Engineer: The target is a TetR family regulatory protein from Actinomycetes: MLLVTATNDLRERRRLATQGEIEAVALELFAERGSERTTVEDIAAAAGVSQRTFFRYFPTKEDAALGVNRSFQEAFTAELARGRNVFEAVEATLAGLRTRDGAVERLLRVRCLLARDDNLNRAAIAFDTQACHSNQKLMGGTLRARVVMETVSVALRASLDDWALRRHDGEDADLLEIFREACRYTNLTETP

The starting nanobody, numbered sequentially along its chain, is: QVQLVESGGGSVQAGGSLRLSCVASGDLASVLDLGWFRQAPGKEREGVAALSLLRRSTYYADSVKGRFTVSLDNAKNTVYLQMNSLKPEDTALYYCAALTIYGRRVTDFSGFNYWGQGTQVTVSA

In silico complex, binder last:
Amino acid sequence: MLLVTATNDLRERRRLATQGEIEAVALELFAERGSERTTVEDIAAAAGVSQRTFFRYFPTKEDAALGVNRSFQEAFTAELARGRNVFEAVEATLAGLRTRDGAVERLLRVRCLLARDDNLNRAAIAFDTQACHSNQKLMGGTLRARVVMETVSVALRASLDDWALRRHDGEDADLLEIFREACRYTNLTETP
Amino acid sequence: QVQLVESGGGSVQAGGSLRLSCVASGDLASVLDLGWFRQAPGKEREGVAALSLLRRSTYYADSVKGRFTVSLDNAKNTVYLQMNSLKPEDTALYYCAALTIYGRRVTDFSGFNYWGQGTQVTVSA
């Protein structure tokens, strides 16, 4: 039992490290050459892995740039599973970002890259749309679930954009506080 | 760790045109703004023209508005400065510069933290 548990933990650490290396290399190449001129072969070679290993982690090359989006979705669904409502789950997920080494820097780098790479921006939008639909199903697939998730997704996207612009302007902006402000503008249930 | 290499400087008569180029390389995912500064002999370095990637906008010093245009070719990672209706007072060493997420911006043209070596522009009367 203890050997199996320790082996599983070691295997998971190795998987996450390899995934992280591939993601970092992909972001560097995409920024340097553009995503349309970067191949899976290029990324795999630069990361020191085979193409087969790449596809074990990422179905497409663009997916390798979406680690932040994927990590957010994973953390968000974990918070929902703990019984948090949608807004609390987003807040908890954003609060968690502040404790992760390099996460804020990585988020800003991805935002900068998406601003200049239309192919990656389209892939990011597609990912977020699918995540929103999956979350609606997790919440029961009702009209309320759909409206709540679409509204929160808009607030979060607007908050990320506003946060990046404030950082551009030299402000020491707090993404969680911006999200809280954005949510106040979405007051869908305030009428008696 | 952004590298910037300028080209296109030279001598031109007043009223003429020049186009400067700057090839950017390195950590381009960190870049927020790309732009041009200049330094005339005996003067402080001043901002000329720049573009913000996040805002998808350009900004200019008042002295060059309407005459200079900054643009970016993403495929080549090259920022250009098209300089038209040149005047003798435009004579300067022109620098390409980048503002990254590690810079501290306060106003337009502040916080740029990576620089090229410069290319000379000389405008004769």
């Amino acid at each position: 039992m203890l050997l199996v548990t320790a082996t599983n933990d070691l295997r998971e650490r190795r998987r996450l490290a390899t995934q992280g290396e591939i993601e970092a290399v992909a972001l560097e190449l995409f920024a340097e050459r553009g995503s349309e001129r970067t191949t899976v072969e290029d990324i795999a070679a630069a990361a020191g892995v085979s193409q087969r290993t790449f596809f074990r982690y990422f179905p497409t090359k663009e997916d390798a740039a979406l680690g932040v989006n994927r990590s957010f979705q994973e953390a968000f669904t974990a918070e929902l599973a703990r019984g948090r409502n949608v807004f609390e789950a987003v807040e908890a997920t954003l609060a968690g970002l502040r404790t992760r080494d390099g996460a804020v820097e990585r988020l800003l780098r991805v935002r900068c890259l998406l601003a200049r790479d239309d192919n990656l921006n389209r892939a990011a939008i597609a990912f977020d749309t699918q995540a929103c639909h999956s979350n609606q199903k997790l919440m029961g697939g009702t009209l309320r679930a759909r409206v709540v998730m679409e509204t929160v997704s808009v607030a979060l996207r607007a908050s990320l954009d506003d946060w990046a612009l404030r950082r551009h302007d030299g402000e020491d902006a707090d993404l969680l506080e911006i999200f809280r402000e954005a949510c106040r503008y979405t007051n869908l249930t305030e009428t008696p | 760790q952004v590298q910037l290499v300028e080209s296109g400087g030279g001598s031109v008569q007043a009223g003429g045109s020049l186009r400067l180029s700057c090839v950017a390389s390195g950590d381009l995912a960190s870049v927020l703004d790309l732009g041009w500064f200049r330094q005339a002999p005996g003067k402080e370095r001043e901002g000329v023209a720049a573009l913000s990637l996040l805002r998808r906008s350009t900004y200019y010093a008042d002295s060059v508005k309407g005459r200079f245009t900054v643009s970016l070719d993403n495929a080549k990672n090259t920022v250009y400065l098209q300089m038209n209706s040149l005047k003798p007072e435009d004579t300067a060493l022109y620098y390409c510069a980048a503002l990254t997420i590690y810079g501290r911006r306060v106003t337009d043209f502040s916080g740029f933290n990576y620089w090229g070596q410069g290319t000379q522009v000389t405008v004769s009367a």

Analyst: Every structure and outcome here is a computed prediction rather than a measurement.

Engineer: Would mutating the binder's V to A at position 31 and S to D at 52 change binding?

Analyst: Yes, predicted binding is much weaker, with no reliable placement on the target. In the starting design, our reference, V31 only grazes target C112, while S52 hydrogen-bonds to target H168. Aspartate may fit there poorly, but the mutations aren't tested separately.

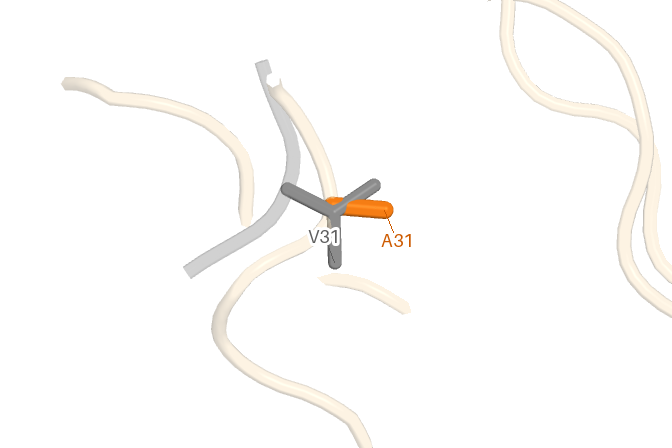
V to A at 31, overlaid on the reference pose, with old side chains gray, new ones orange and target residues blue, though none is close enough to draw. Throughout, dashed lines are the polar contacts of just the one model drawn; the text counts only contacts that most of the models share.

Engineer: Are S to I at 30, S to A at 52 and L to A at 54 predicted to strengthen or weaken binding?

Analyst: To weaken it greatly, leaving the pose uncertain. S30 hardly meets the target, but the alanines remove S52's hydroxyl and most of L54, which rests against target R111, C112, A164 and H168. That plausibly leaves a gap.

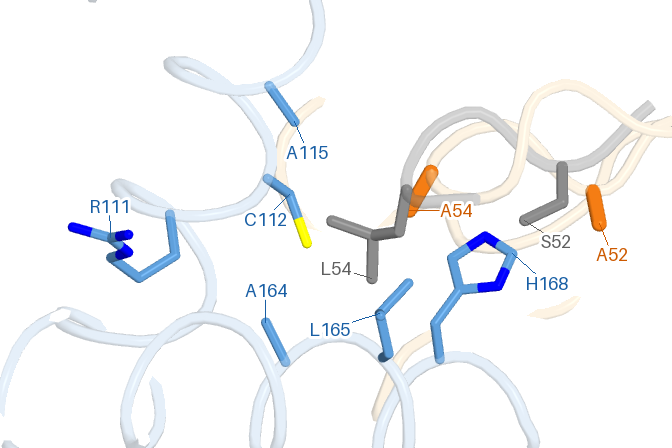
L to A at 54 and S to A at 52, near target C112 and H168.

Engineer: I need to at least match the reference. Do L to R at 28, L to E at 32 and Y to F at 102 manage that?

Analyst: No, the prediction falls far short, without a dependable pose. Charges replace leucines that contacted target A31, C112 and H168, and phenylalanine lacks the hydroxyl Y102 offers target E105 and R109. Any of these could matter.

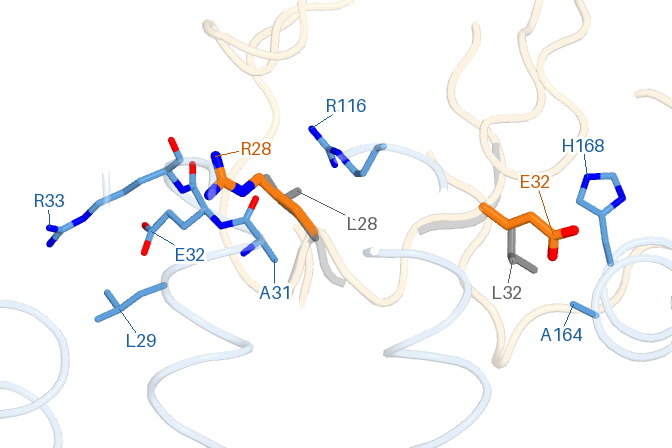
L to R at 28 and L to E at 32, overlaid on the reference pose near target A31 and H168.

Engineer: Would S to F at 52 with Y to D at 102 bind any differently?

Analyst: Yes, far more weakly in the model, which can't settle on a pose. Phenylalanine cannot keep serine's hydrogen bond to target H168, and aspartate may be repelled by target E105, which the tyrosine lay against.

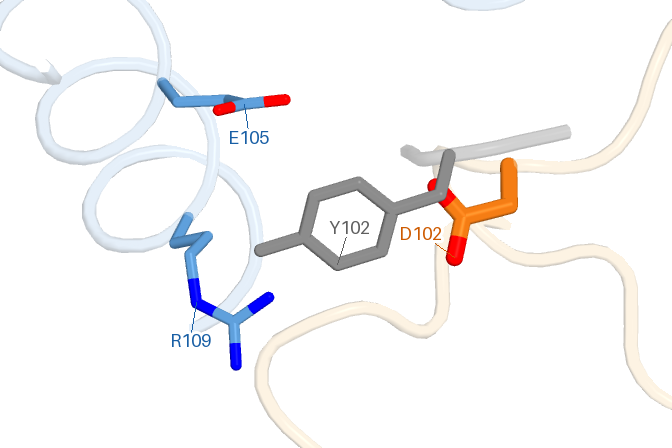
Y to D at 102, beside target E105 and R109.

Engineer: Do L to F at 53 and R to W at 56 strengthen or weaken predicted binding?

Analyst: They weaken it, and no clear pose emerges. L53 only brushes target A115 and R116, while R56 hydrogen-bonds to A115's backbone. A rigid ring may not reproduce arginine's flexible reach.

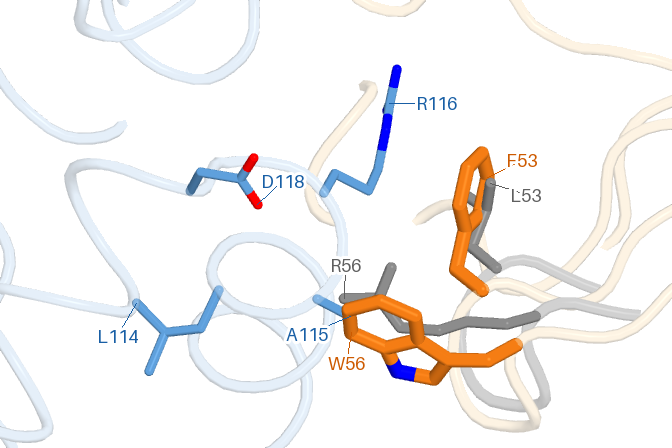
R to W at 56 and L to F at 53, near target A115, R116 and D118.

Engineer: Does a candidate with R to D at 55, Y to F at 102 and R to P at 105 hold level with the reference?

Analyst: No, it's predicted far below, with its placement unresolved. Binder R55 formed a salt bridge with target D169, so aspartate would oppose a like charge. The side chains that hydrogen-bonded to target E105, R109 and H168 change too.

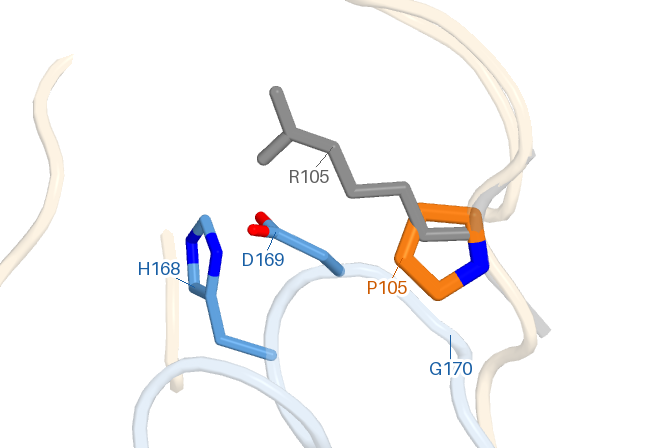
R to P at 105, overlaid on the reference pose near target H168 and D169.

Engineer: Would D to V at 33 and R to Y at 56 alter binding?

Analyst: Yes, it's predicted to be much weaker, with no trustworthy pose. Valine's side chain cannot replace D33's hydrogen bond to target H168, and tyrosine may miss the target A115 backbone.

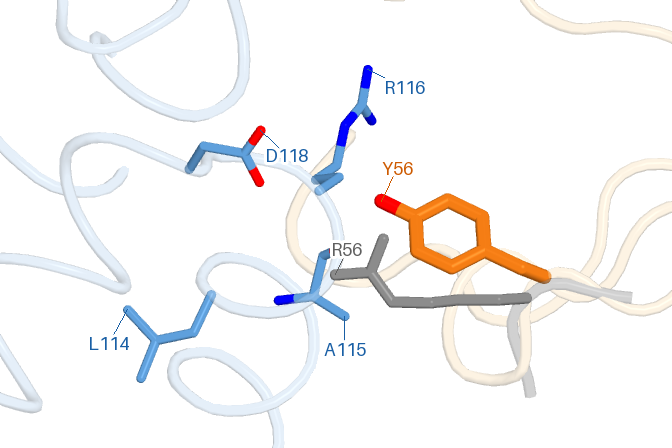
R to Y at 56, overlaid on the reference pose near target A115 and D118.

Engineer: Which way do L to R at 32 and I to V at 101 move predicted binding?

Analyst: Sharply down, and the pose is unclear. Arginine brings charge where leucine nestled against target C112 and H168. Valine shortens a side chain touching target E105 and L108. Both could erode hydrophobic packing.

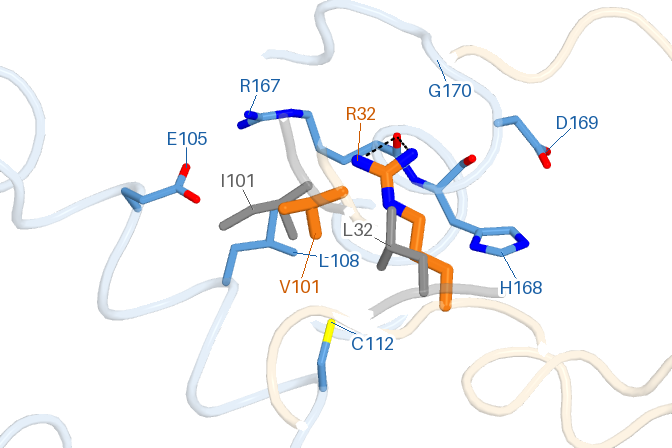
L to R at 32 and I to V at 101, near target L108, C112 and H168.

Engineer: Is D to P at 33 with L to F at 54 at least as good as the reference?

Analyst: No, it's predicted to be far worse, without a credible pose. Proline gives up D33's hydrogen bond to target H168 and constrains the backbone. Phenylalanine adds bulk near target C112, but its share is unknown.

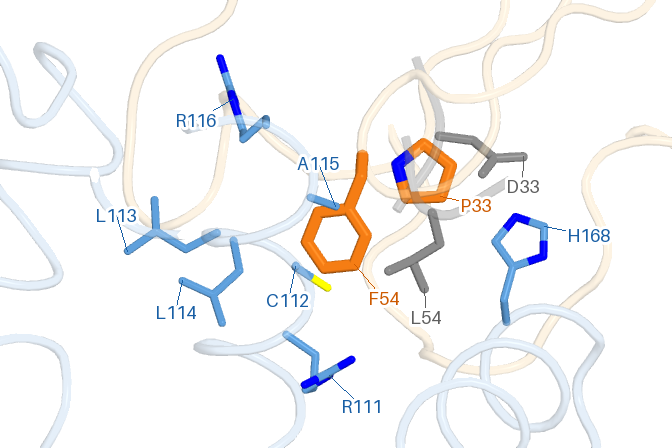
L to F at 54 and D to P at 33, overlaid on the reference pose near target C112 and H168.

Engineer: Would D to N at 27 with L to F at 54 make a difference?

Analyst: Yes, modelled binding is weaker. Neutral N27 loses the salt bridge to target R109 and lies against target E32. F54 gains target A115 and L165 while leaving R111. The pose shifts, bringing binder A29 and S30 onto the target but breaking the hydrogen bonds of S52 and R56. The lost charge may be responsible.

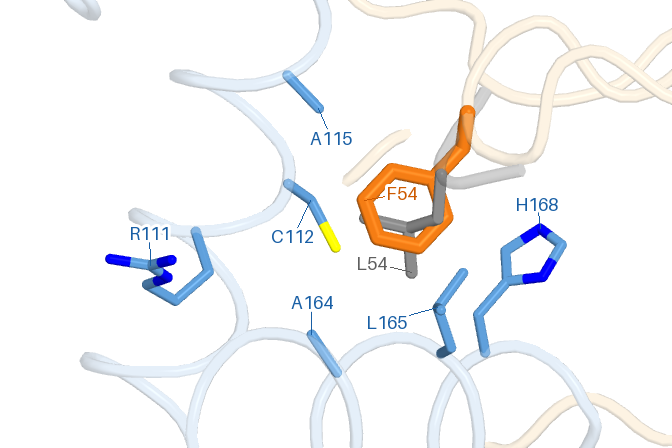
L to F at 54, among target C112, A115, A164, L165 and H168.

Engineer: Are L to Y at 99 and R to K at 105 expected to help or hurt binding?

Analyst: They're predicted to help, and this becomes the reference. L99 had no consistent contact, whereas Y99 leans on target H168 and hydrogen-bonds to its backbone. K105 loses arginine's hydrogen bond to H168 but touches it and D169. Tyrosine's added reach is the likelier cause.

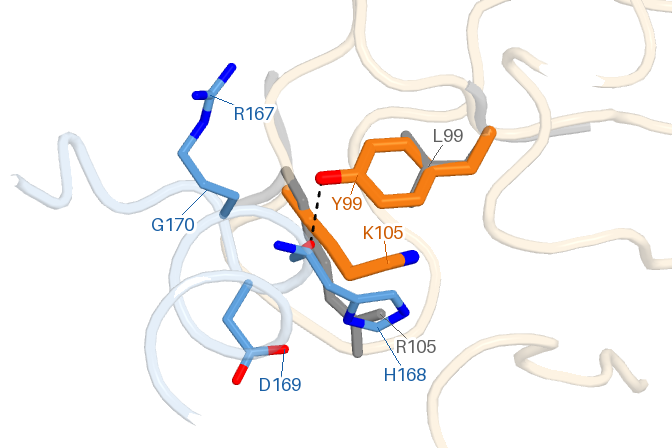
R to K at 105 and L to Y at 99, beside target H168 and D169.

Engineer: Do A to Y at 29, D to H at 33 and K to R at 105 meet that new bar?

Analyst: No, they miss it widely in the prediction, which gives no firm pose. Tyrosine may crowd the spot where alanine skimmed target A31, R109 and C112. Histidine may disrupt D33's bond to target H168. Arginine at 105 was already compatible with a pose, so it's less suspect.

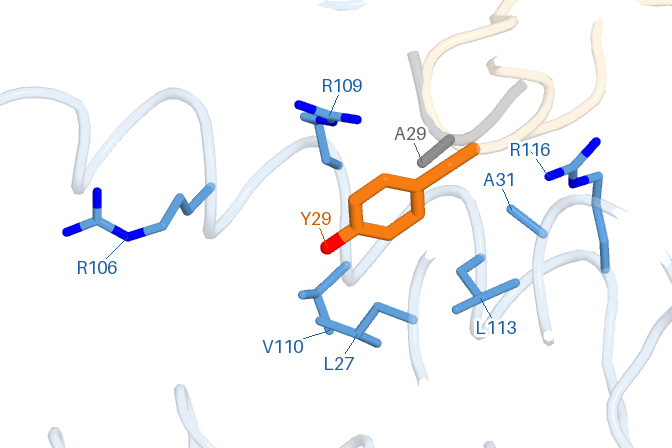
A to Y at 29, near target L27, A31 and R109.

Engineer: Would I to W at 101 and Y to D at 102 shift binding?

Analyst: Yes, it's computed to be far weaker, with no convincing placement. Tryptophan may be too large where isoleucine fits against target E105, L108 and R109. Aspartate again replaces tyrosine's hydrogen bond to E105 with possible repulsion.

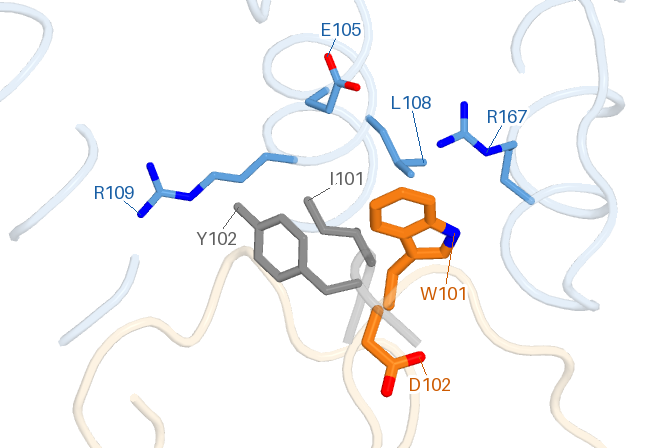
I to W at 101 and Y to D at 102, near target E105, L108 and R109.

Engineer: Do A to T at 29, L to W at 32 and L to F at 54 raise or lower predicted binding?

Analyst: They raise it, and all are carried forward. T29 contacts target L27 and A31 and hydrogen-bonds to R109. W32 keeps target C112 and H168 while adding L108 and R167. F54 again trades target R111 for A115 and L165. Elsewhere, binder V31 and R55 gain hydrogen bonds, N74 loses one, and K105 slips off H168. Fuller packing may explain the gain, though F54 also appeared in weaker candidates.

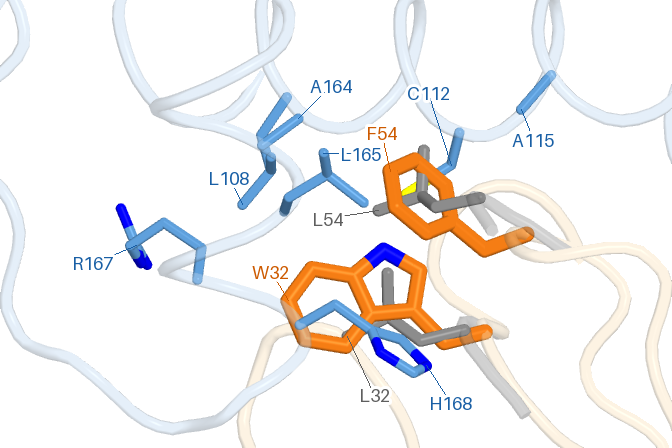
L to F at 54 and L to W at 32, around target L108, C112 and H168.

Engineer: Do K to R at 105 and D to S at 108 keep up with that reference?

Analyst: Yes, they're predicted to surpass it, so both stay. Lysine had become marginal, whereas arginine settles against target D169. Binder position 108 has no lasting contact either way. T29 leaves target A31 and R104 loses a hydrogen bond to target G170, so the contacts only partly explain this.

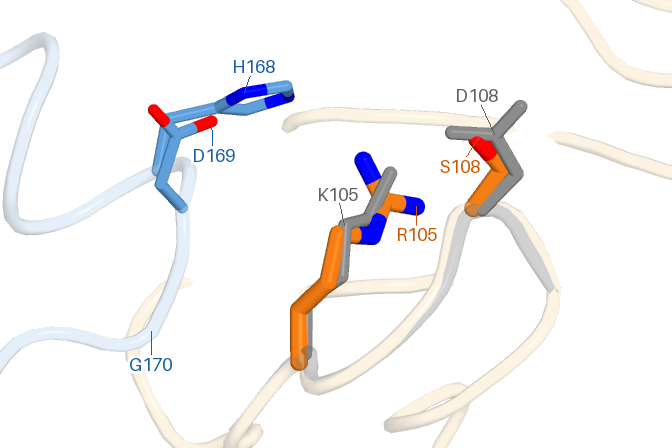
K to R at 105 and D to S at 108, with target H168, D169 and G170.

Engineer: Would T to D at 29 and R to Y at 55 change anything?

Analyst: Yes, predicted binding drops steeply. D29 gains a salt bridge to target R109 but leaves L27. Y55 touches target L165 and H168, yet loses arginine's hydrogen bond to H168 and salt bridge to D169. Binder L28, V31 and F54 also lose contacts. The new ion pair apparently cannot compensate.

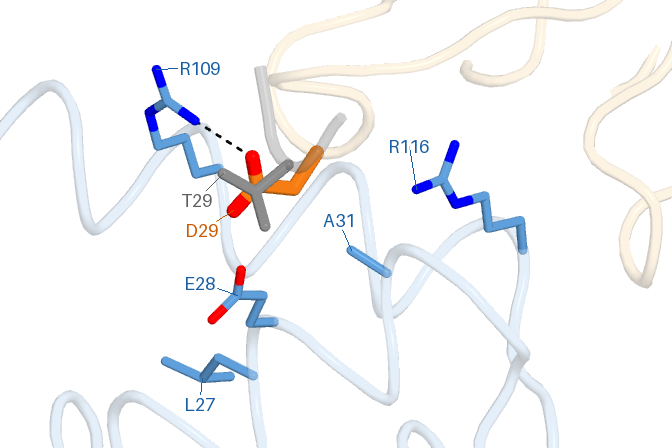
T to D at 29, near target L27 and R109.

Engineer: Are T to S at 29, V to Q at 31 and R to H at 104 predicted to strengthen or weaken binding?

Analyst: To weaken it greatly, with no secure pose. Serine lacks the methyl that may meet target L27, and glutamine could disturb V31's backbone hydrogen bond to target R116. R104 scarcely reaches the target. The cause remains unclear.

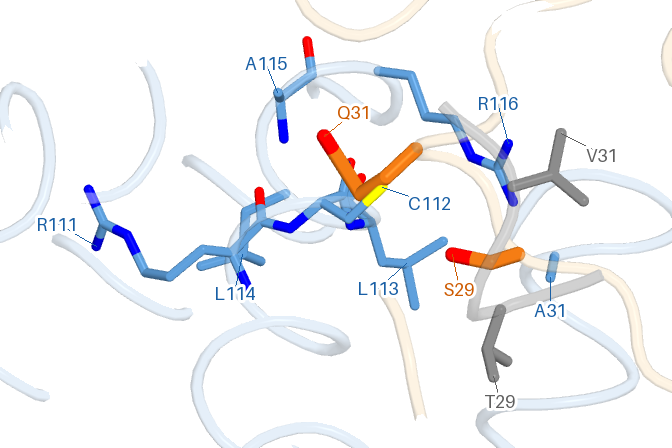
T to S at 29 and V to Q at 31, overlaid on the reference pose near target A31, C112 and R116.

Engineer: Which design is best overall?

Analyst: The one with T29, W32, F54, Y99 and S108, and R105 restored. It's predicted to bind far better than the start, with a confidently modelled interface: QVQLVESGGGSVQAGGSLRLSCVASGDLTSVWDLGWFRQAPGKEREGVAALSLFRRSTYYADSVKGRFTVSLDNAKNTVYLQMNSLKPEDTALYYCAAYTIYGRRVTSFSGFNYWGQGTQVTVSA

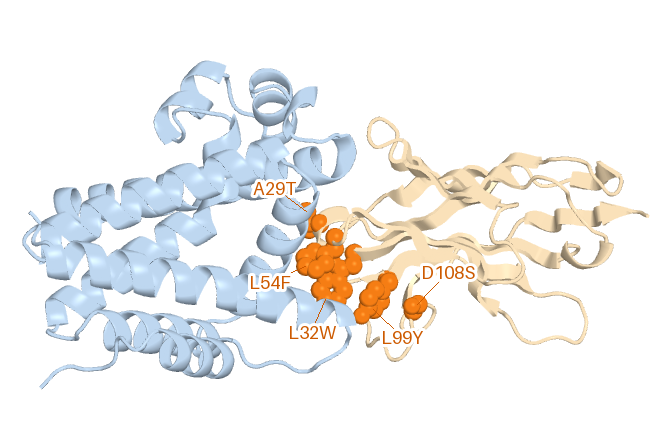
The final complex, with target pale blue, binder pale orange and side chains differing from the start as orange spheres.

Engineer: What does this target want from a binder?

Analyst: The predictions favor surrounding target H168, with binder W32, F54 and Y99 supplying aromatic packing and D33, S52 and R55 supplying hydrogen bonds. They favor complementary charges too: binder D27 for target R109, R55 and R105 near target D169, and R56 for target D118. Along the target's E105 to R109 stretch, they favor medium-sized hydrophobic I101 and the hydroxyls of T29 and Y102.

They disfavor charge at binder position 32, acid at 102, rings at 56, shrinking 54, and replacing D27, D33, S52 or R55. Because every candidate combines mutations, each of these preferences is an inference.